Engineer: The target is a bacterial four helix bundle protein: MELIGYKRLIVWQKTDELALLIYKITASFPKSEIFSLTSQLRRAALSVPTNIVEGYARNSRIEFKRFIVIALGSLAETKYLLDVSFRLKYIDEGVCNKAMYVADESGRLLWKLYRSIK

The starting binder is a nanobody, numbered sequentially along its chain: EVQLVESGGGLVQPGGSLTLSCAASGFTYPPVLQAWYRQAPGKKRELVAGIMSKGGTIYDDSVKGRFTISRDNAKNSVYLQMNSLRAEDTAVYYCARFQRPGGSLLTGVWGQGTLVTVSS

A model of the two together, with the target as the first chain:
Amino acid sequence: MELIGYKRLIVWQKTDELALLIYKITASFPKSEIFSLTSQLRRAALSVPTNIVEGYARNSRIEFKRFIVIALGSLAETKYLLDVSFRLKYIDEGVCNKAMYVADESGRLLWKLYRSIK
Amino acid sequence: EVQLVESGGGLVQPGGSLTLSCAASGFTYPPVLQAWYRQAPGKKRELVAGIMSKGGTIYDDSVKGRFTISRDNAKNSVYLQMNSLRAEDTAVYYCARFQRPGGSLLTGVWGQGTLVTVSS
């Protein structure tokens, strides 16, 4: 199926991939974390592609850049909470490295998009 | 009603340090993002650093490792610690606060700016 709209943006595809990976990873977290780390990490991760979509829908380059900055901040939160999850031993090194790789690529793409908007 | 007031700018030698402060007053909505932007002569206003309501931080590559954004919620203040300053850091620095009054539209409030000059 051919991609249209914001789905054609590589940055959206990567941040969407990250968000879905986070939901998969956190499904096995301890039940005691449901309203704590699990919810916080899922919220942060989902916020990244959501802000791209919201900014894309605006008819203003200035507003789009603002949403990209929010997405960058949400990505920073996601990376921190992933690191916390690894240090608490909720995920192993392989899982953490895979998610961090996608997060790092997402960050490079978000900054590229931010700088490209005049 | 709502105000952001920057302070701490000035003239400093290369390699020196400054701390910028941004005091907020009159706000009734929580911020989504609090940030420092800068505008050098002849250039666009660009993001320098940001701190999300939940604590995540953002830095432009040109300032990573030299600048640190921080927040003191008790004082309604945001700070930018600037170390190892370079001539290219010379700019007017603006504090910005982004929030969602009513939940949908992201709006920003800006301070008046504080000049930082890095010169030997």
């Amino acid at each position: 199926m051919e991609l249209i709209g914001y789905k054609r943006l590589i940055v959206w595809q990567k941040t969407d991939e990250l968000a879905l990976l986070i939901y998969k990873i956190t499904a096995s977290f301890p039940k005691s974390e449901i309203f704590s780390l699990t919810s916080q990490l899922r919220r942060a991760a989902l916020s990244v592609p959501t802000n791209i979509v919201e900014g894309y829908a605006r008819n203003s380059r200035i507003e789009f850049k603002r949403f990209i900055v929010i997405a960058l901040g949400s990505l920073a939160e996601t990376k921190y909470l992933l690191d916390v999850s690894f240090r608490l031993k909720y995920i192993d090194e392989g899982v953490c490295n895979k998610a961090m790789y996608v997060a790092d690529e997402s960050g490079r793409l978000l900054w590229k998009l931010y700088r490209s908007i005049k | 009603e709502v105000q952001l007031v920057e302070s701490g700018g000035g003239l400093v030698q290369p390699g020196g340090s400054l701390t910028l402060s941004c005091a907020a007053s009159g706000f009734t909505y929580p911020p989504v993002l609090q940030a420092w932007y800068r505008q050098a002569p002849g250039k666009k206003r660009e993001l320098v650093a940001g701190i999300m309501s939940k604590g995540g931080t953002i830095y432009d590559d040109s300032v990573k490792g030299r600048f640190t954004i921080s927040r003191d919620n008790a004082k309604n203040s945001v700070y930018l610690q600037m170390n190892s300053l370079r001539a290219e850091d010379t700019a007017v620095y603006y504090c910005a606060r982004f929030q969602r009054p009513g939940g949908s539209l992201l709006t920003g409030v800006w301070g008046q700016g504080t000049l930082v000059t890095v010169s030997s």

Analyst: All structures and outcomes here are computed predictions, plausible but unconfirmed by measurement.

Engineer: The first step is S104R in the binder's CDR3, where serine only grazes target E54. Does it cost us anything in predicted binding?

Analyst: No cost; modelled binding holds. Arginine merely brushes target E54 and R58. Elsewhere, binder K54 leaves target E77, and binder K44 loses its hydrogen bond to the target's K118 backbone and nears the like-charged target K65. The starting design remains the parent sequence.

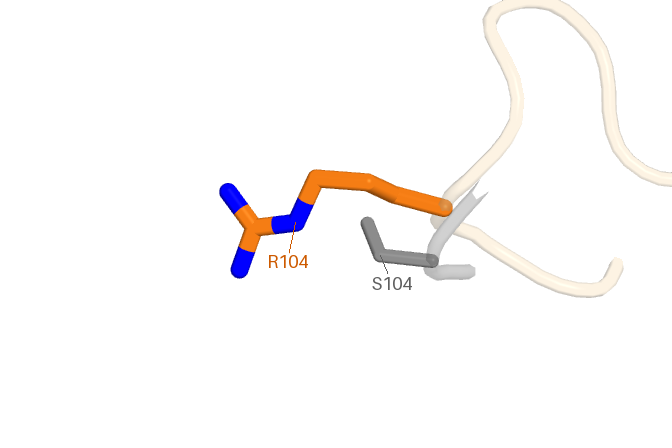
S104R, with the old side chain gray and the new one orange; target residues, blue in close-ups, are too distant to appear here. Each close-up shows one of several predicted models, with close polar atoms joined by dashes; the description keeps to bonds found in a majority of the models.

Engineer: Next door, binder L105 lightly touches target R58. Could L105D cost the binder some of its grip?

Analyst: No, the predicted grip tightens. Aspartate forms a salt bridge with R58, so a negative charge probably suits this spot better than a hydrophobic side chain with little to rest against. L105D enters the parent sequence.

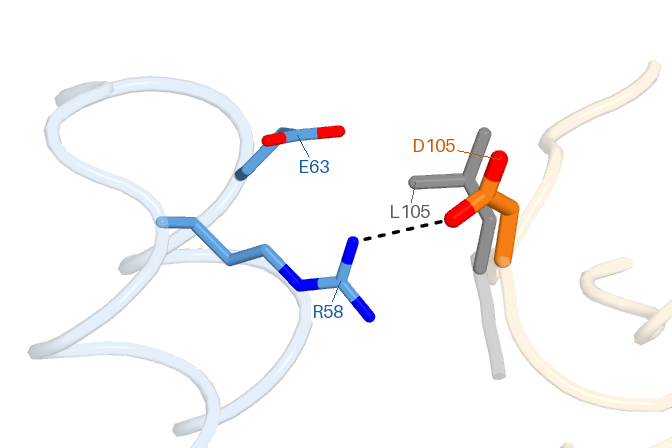
L105D beside target R58 and E63.

Engineer: G108 in CDR3 just reaches target R66. If the binder carried G108W, would its binding get stronger?

Analyst: No, it is predicted to weaken sharply, and the binder has no reliable placement. The loop may lack room for tryptophan or need glycine's backbone freedom. G108 stays.

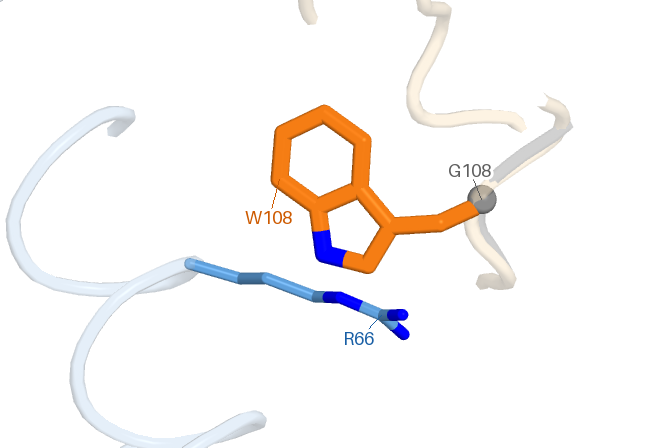
G108W laid onto the parent's pose, with target R66.

Engineer: In CDR1, L33 rests against target V69 and I70. Does L33Y cost us any binding?

Analyst: Yes, a great deal of predicted binding is lost. No trustworthy bound arrangement emerges, perhaps because tyrosine's larger ring and polar hydroxyl fit this hydrophobic stretch of helix poorly. We keep leucine.

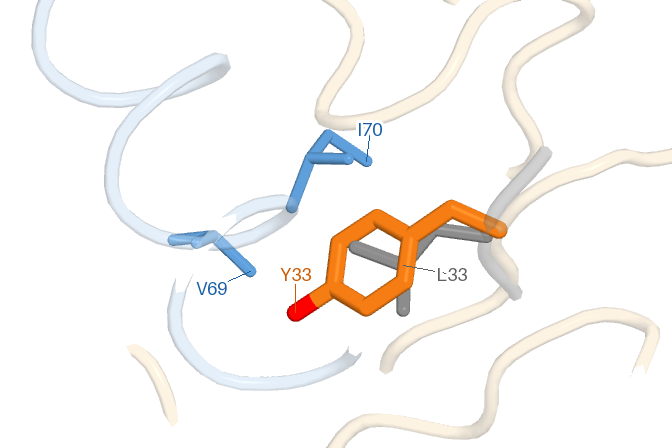
L33Y overlaid on the parent's pose, with target V69 and I70.

Engineer: M52 in CDR2 lies against target I70, G73 and E77. Could M52N loosen the binder's grip?

Analyst: No, the modelled grip tightens. Asparagine sits against G73 and hydrogen-bonds to its backbone. Glycine leaves the helix backbone accessible, which likely rewards a short polar side chain despite its narrower reach. M52N is carried forward.

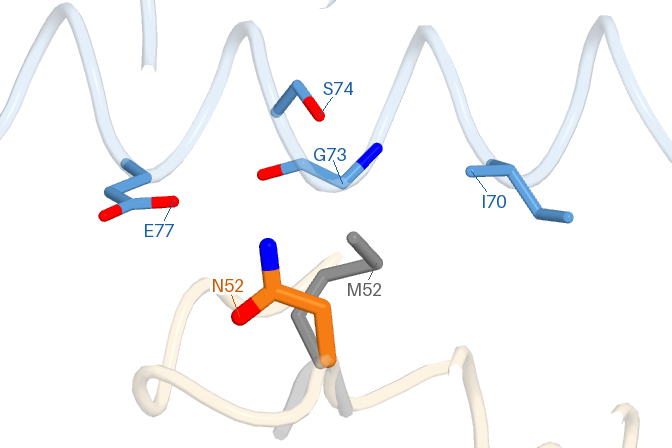
M52N with target I70, G73, S74 and E77.

Engineer: Y59, also in CDR2, skims target W111. With Y59D, would binding get stronger?

Analyst: No, it is expected to be far weaker, and the binder's position becomes uncertain. So faint an original contact does not explain this. A negative charge next to binder D60 may be unfavorable. Y59 stays.

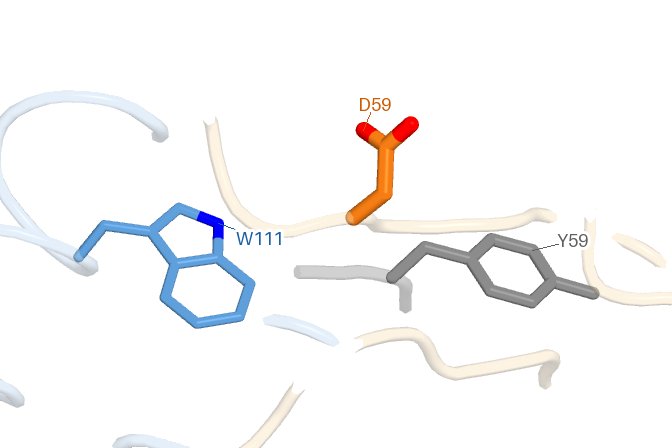
Y59D beside target W111.

Engineer: R100 in CDR3 makes a salt bridge with target E54 while sitting near the positive target R58. Does R100W cost us binding?

Analyst: Yes, the predicted loss is large, with no dependable model of the complex. Tryptophan cannot pair its way into a salt bridge with E54, and its rigid bulk may also fit badly. The parent sequence keeps arginine.

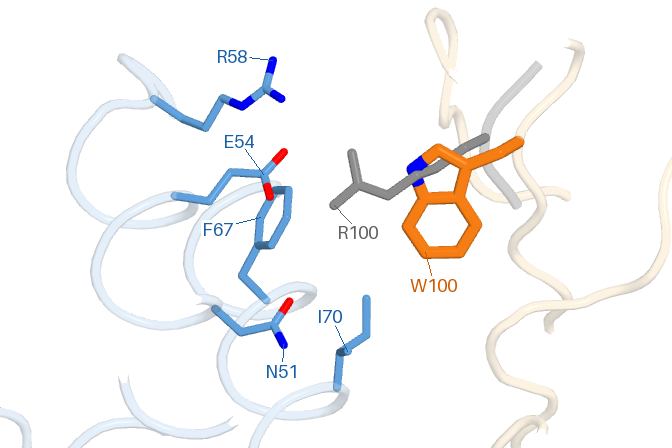
R100W laid onto the parent's pose, with target N51, E54, R58, F67 and I70.

Engineer: Back at binder Y59, on the edge of target W111, could Y59V cost some grip?

Analyst: No, the computed grip stays about as before. Valine also skims W111, while hydrogen bonds appear from binder K44 to the target's K118 backbone and from binder N52 to target E77. The ring seems dispensable, suggesting that aspartate's charge or polarity is the problem in Y59D. With no clear gain, Y59 remains.

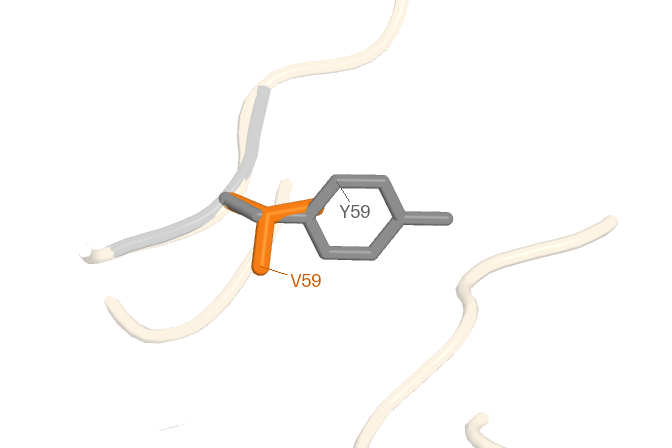
Y59V, with no target residue near enough to draw.

Engineer: F98 in CDR3 leans on target R66. If the binder carried F98V, would it bind more strongly?

Analyst: No, predicted binding weakens greatly. Valine loses R66 and only grazes target I70, and the backbone hydrogen bond from binder L47 to target Y114 disappears. Valine is probably too short to cover the arginine's hydrocarbon stem. F98 stays.

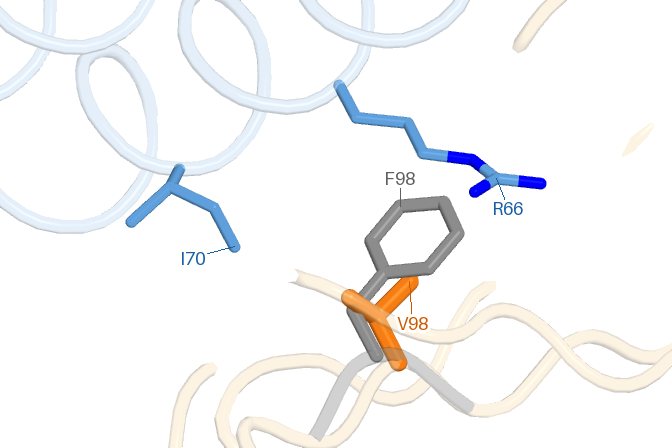
F98V with target R66 and I70.

Engineer: G56 in CDR2 makes marginal contact with target G73, A76 and E77. Does the substitution G56A cost us anything?

Analyst: No, it gains predicted binding. Alanine nestles against A76 and E77, although binder N52 no longer presses against G73. The added methyl probably fills a small gap beside the helix. G56A joins the parent sequence.

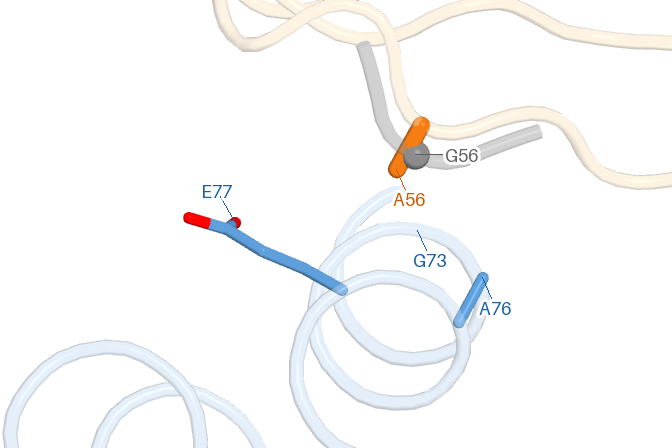
G56A with target G73, A76 and E77.

Engineer: L106 in CDR3 sits against target R66, F67 and I70, and its backbone hydrogen-bonds to target E63. Could L106R cost some grip?

Analyst: Yes, the modelled grip loosens. Arginine gives up those contacts and brings its positive charge near target R58. Binder D105 loses its salt bridge to R58 and binder L33 comes off I70, though binder N52 gains a hydrogen bond to target E77. Lost hydrophobic packing is a likely cause, with repulsion perhaps adding to it. L106 stays.

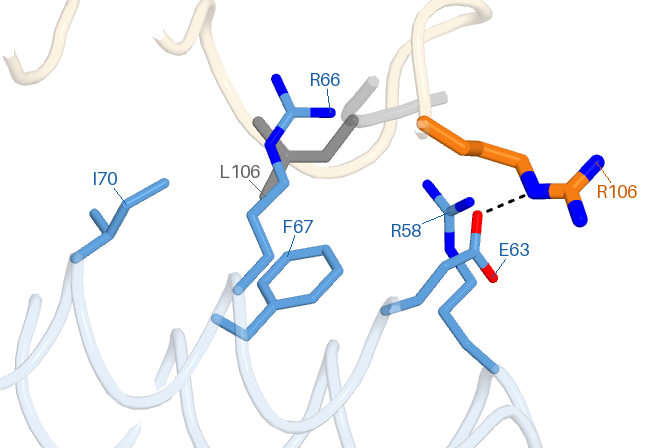
L106R with target R58, E63, R66, F67 and I70.

Engineer: Its neighbor T107 has only glancing contact with target R66. Would a binder carrying T107F bind more strongly?

Analyst: No, it is predicted to bind far more weakly, and it cannot be placed with confidence. Threonine's contacts offer little explanation; a phenyl ring might crowd the interface or reshape CDR3. We keep threonine.

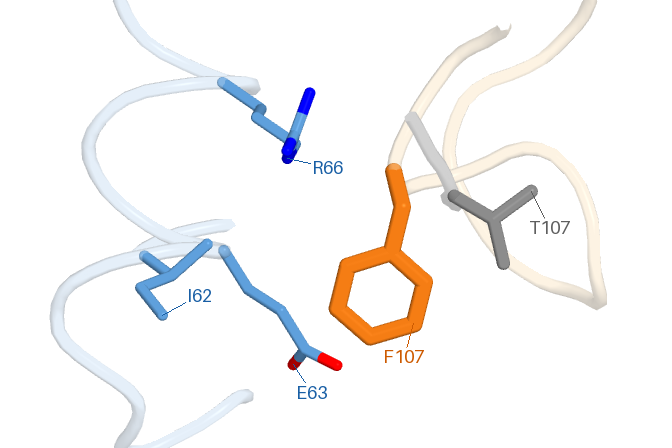
T107F with target I62, E63 and R66.

Engineer: The next step returns to binder L106, against target R66, F67 and I70. Does L106S cost us binding?

Analyst: Yes, predicted binding drops. Serine hydrogen-bonds to target E63, but leucine's packing goes, as does the salt bridge from binder D105 to target R58. Binder N52 gains contacts with target G73 and E77 without making up the difference. Since both serine and arginine fall short, leucine's hydrophobic fit probably matters, and it stays.

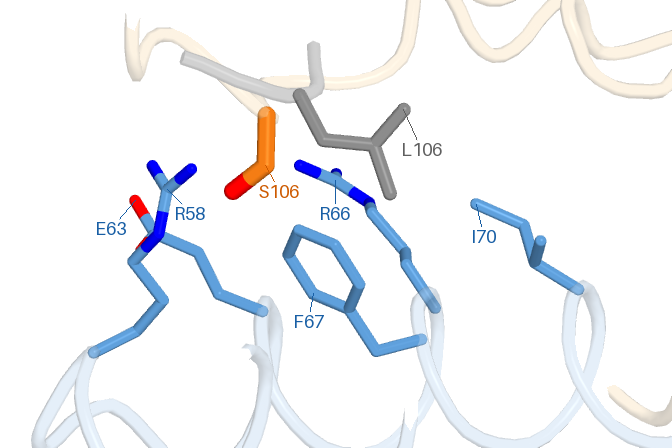
L106S with target R58, E63, R66, F67 and I70.

Engineer: In the current parent sequence, binder F98 contacts target R66 and V69. Could F98L cost some grip?

Analyst: No, the expected grip is about unchanged. Leucine covers both residues and target I70 too. A hydrophobic side chain with enough reach apparently suffices, even without a ring. The parent sequence retains F98.

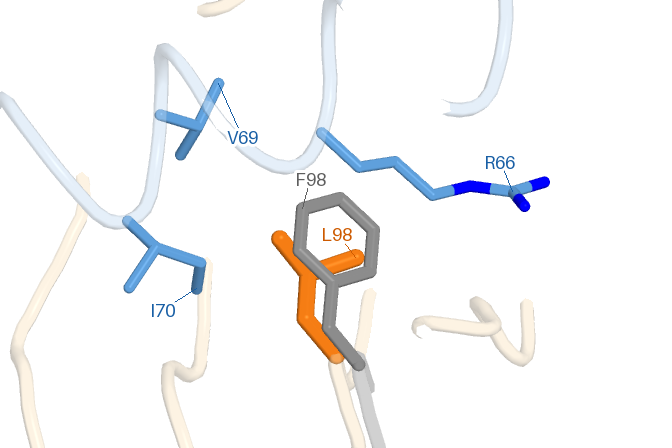
F98L with target R66, V69 and I70.

Engineer: K54 in CDR2 lies along target E77. If the binder carried K54N, would binding strengthen?

Analyst: No, modelled binding would stay about the same. Asparagine keeps that contact and adds a hydrogen bond to E77, which may do little more than replace bonds to water. K54 stays.

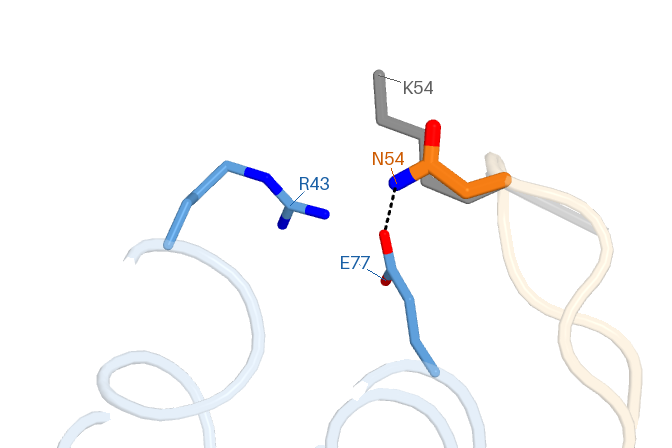
K54N with target R43 and E77.

Engineer: The backbone of binder S104 now hydrogen-bonds to target R58. Does S104D cost us anything?

Analyst: No cost is predicted. Aspartate only brushes R58, losing the hydrogen bond and forming no salt bridge. With arginine also tolerated, this side chain seems to contribute little. We keep serine.

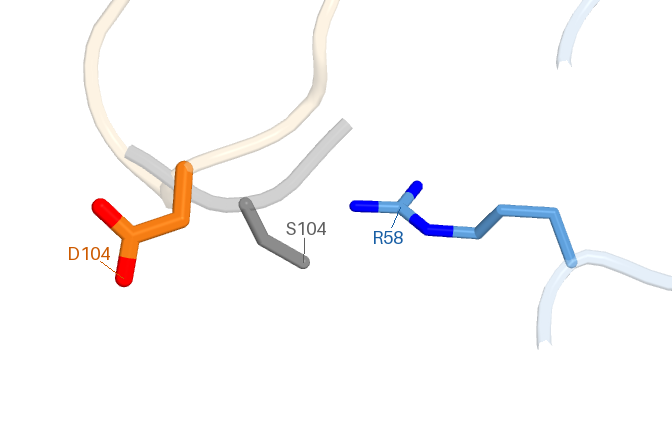
S104D beside target R58.

Engineer: K54G removes the binder side chain lying along target E77. Could that loosen the grip?

Analyst: No, the computed grip holds. Glycine scarcely reaches E77 and binder F98 leaves target V69, while binder E46 and N52 gain hydrogen bonds to target Y114 and E77, respectively. Lysine appears inessential, but the parent sequence is unchanged.

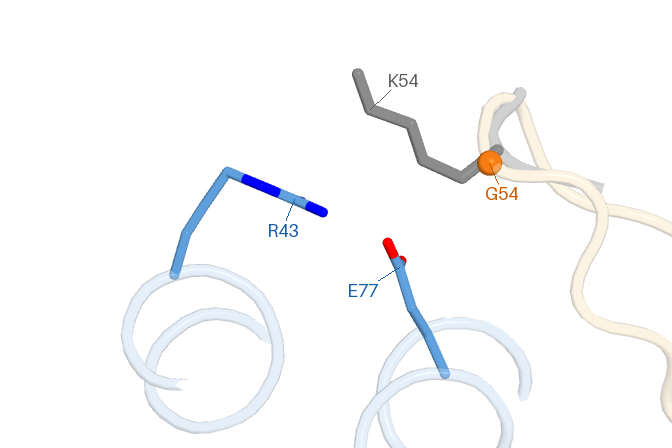
K54G with target R43 and E77.

Engineer: I58 in CDR2 is tucked against target L72, G73 and W111. With I58T, would binding get stronger?

Analyst: No, it is predicted to weaken severely. Threonine finds no consistent target contact, the binder shifts, and its F98 comes off target V69. The smaller, more polar side chain probably cannot anchor the binder on this hydrophobic patch. I58 stays.

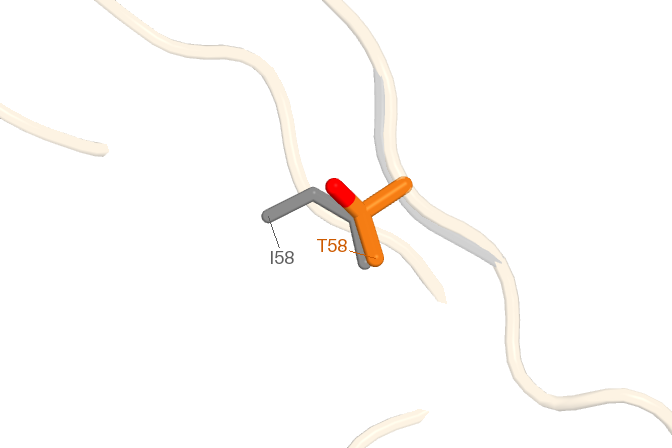
I58T, with the old binder laid onto the new pose and no target residue near enough to draw.

Engineer: Binder F98 rests on target R66 and V69. Does the substitution F98Q cost us binding?

Analyst: Yes, much of the predicted binding is lost. Glutamine still meets R66 but misses V69, while binder N52 gains a hydrogen bond to target E77. Taken with valine and leucine, this suggests the position needs both reach and hydrophobic character. F98 stays.

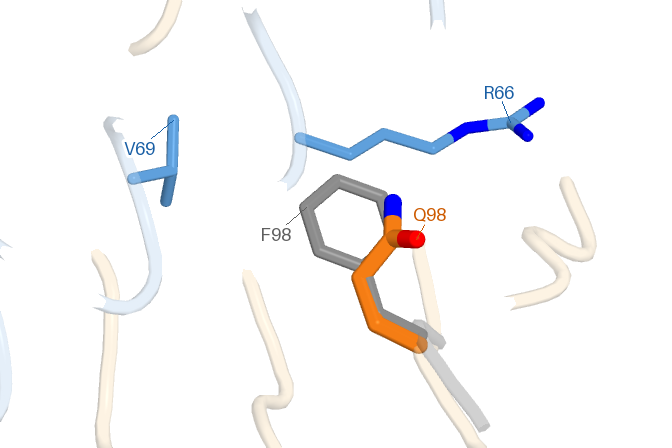
F98Q with target R66 and V69.

Engineer: Which design comes out best overall?

Analyst: The one carrying M52N, G56A and L105D. It has a confidently modelled interface and is predicted to bind far better than the start: EVQLVESGGGLVQPGGSLTLSCAASGFTYPPVLQAWYRQAPGKKRELVAGINSKGATIYDDSVKGRFTISRDNAKNSVYLQMNSLRAEDTAVYYCARFQRPGGSDLTGVWGQGTLVTVSS

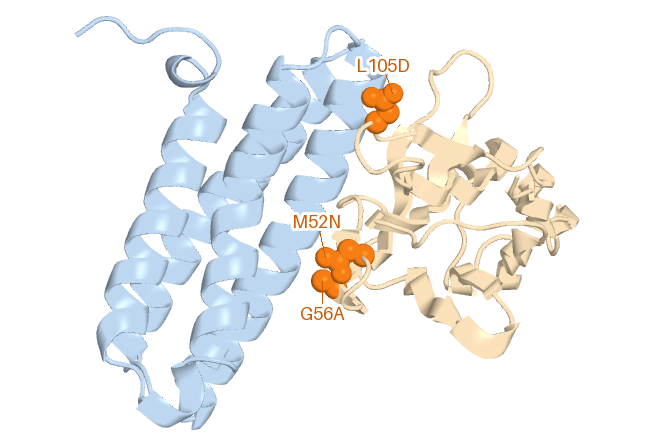
The final complex, with the target pale blue, the binder pale orange and the side chains from M52N, G56A and L105D as orange spheres.

Engineer: What does this target want from a binder?

Analyst: The predictions favor a hydrophobic center: binder L33 on target V69 and I70, binder I58 on target L72, G73 and W111, binder L106 on target R66, F67 and I70, and phenylalanine or leucine at binder position 98 over target R66 and V69. Around it, they favor complementary charges, with binder R100 facing target E54 and binder D105 facing target R58. In CDR2 they prefer compact residues: asparagine at 52 for the target's G73 backbone and alanine at 56 against target A76 and E77. Binder V32, L47 and D60 also make contacts, but no step tests them.

Binder positions 54 and 104 look tolerant. The predictions argue against bulky aromatics at binder positions 33, 100, 107 and 108, aspartate at 59, and short or polar replacements at 58, 98 and 106.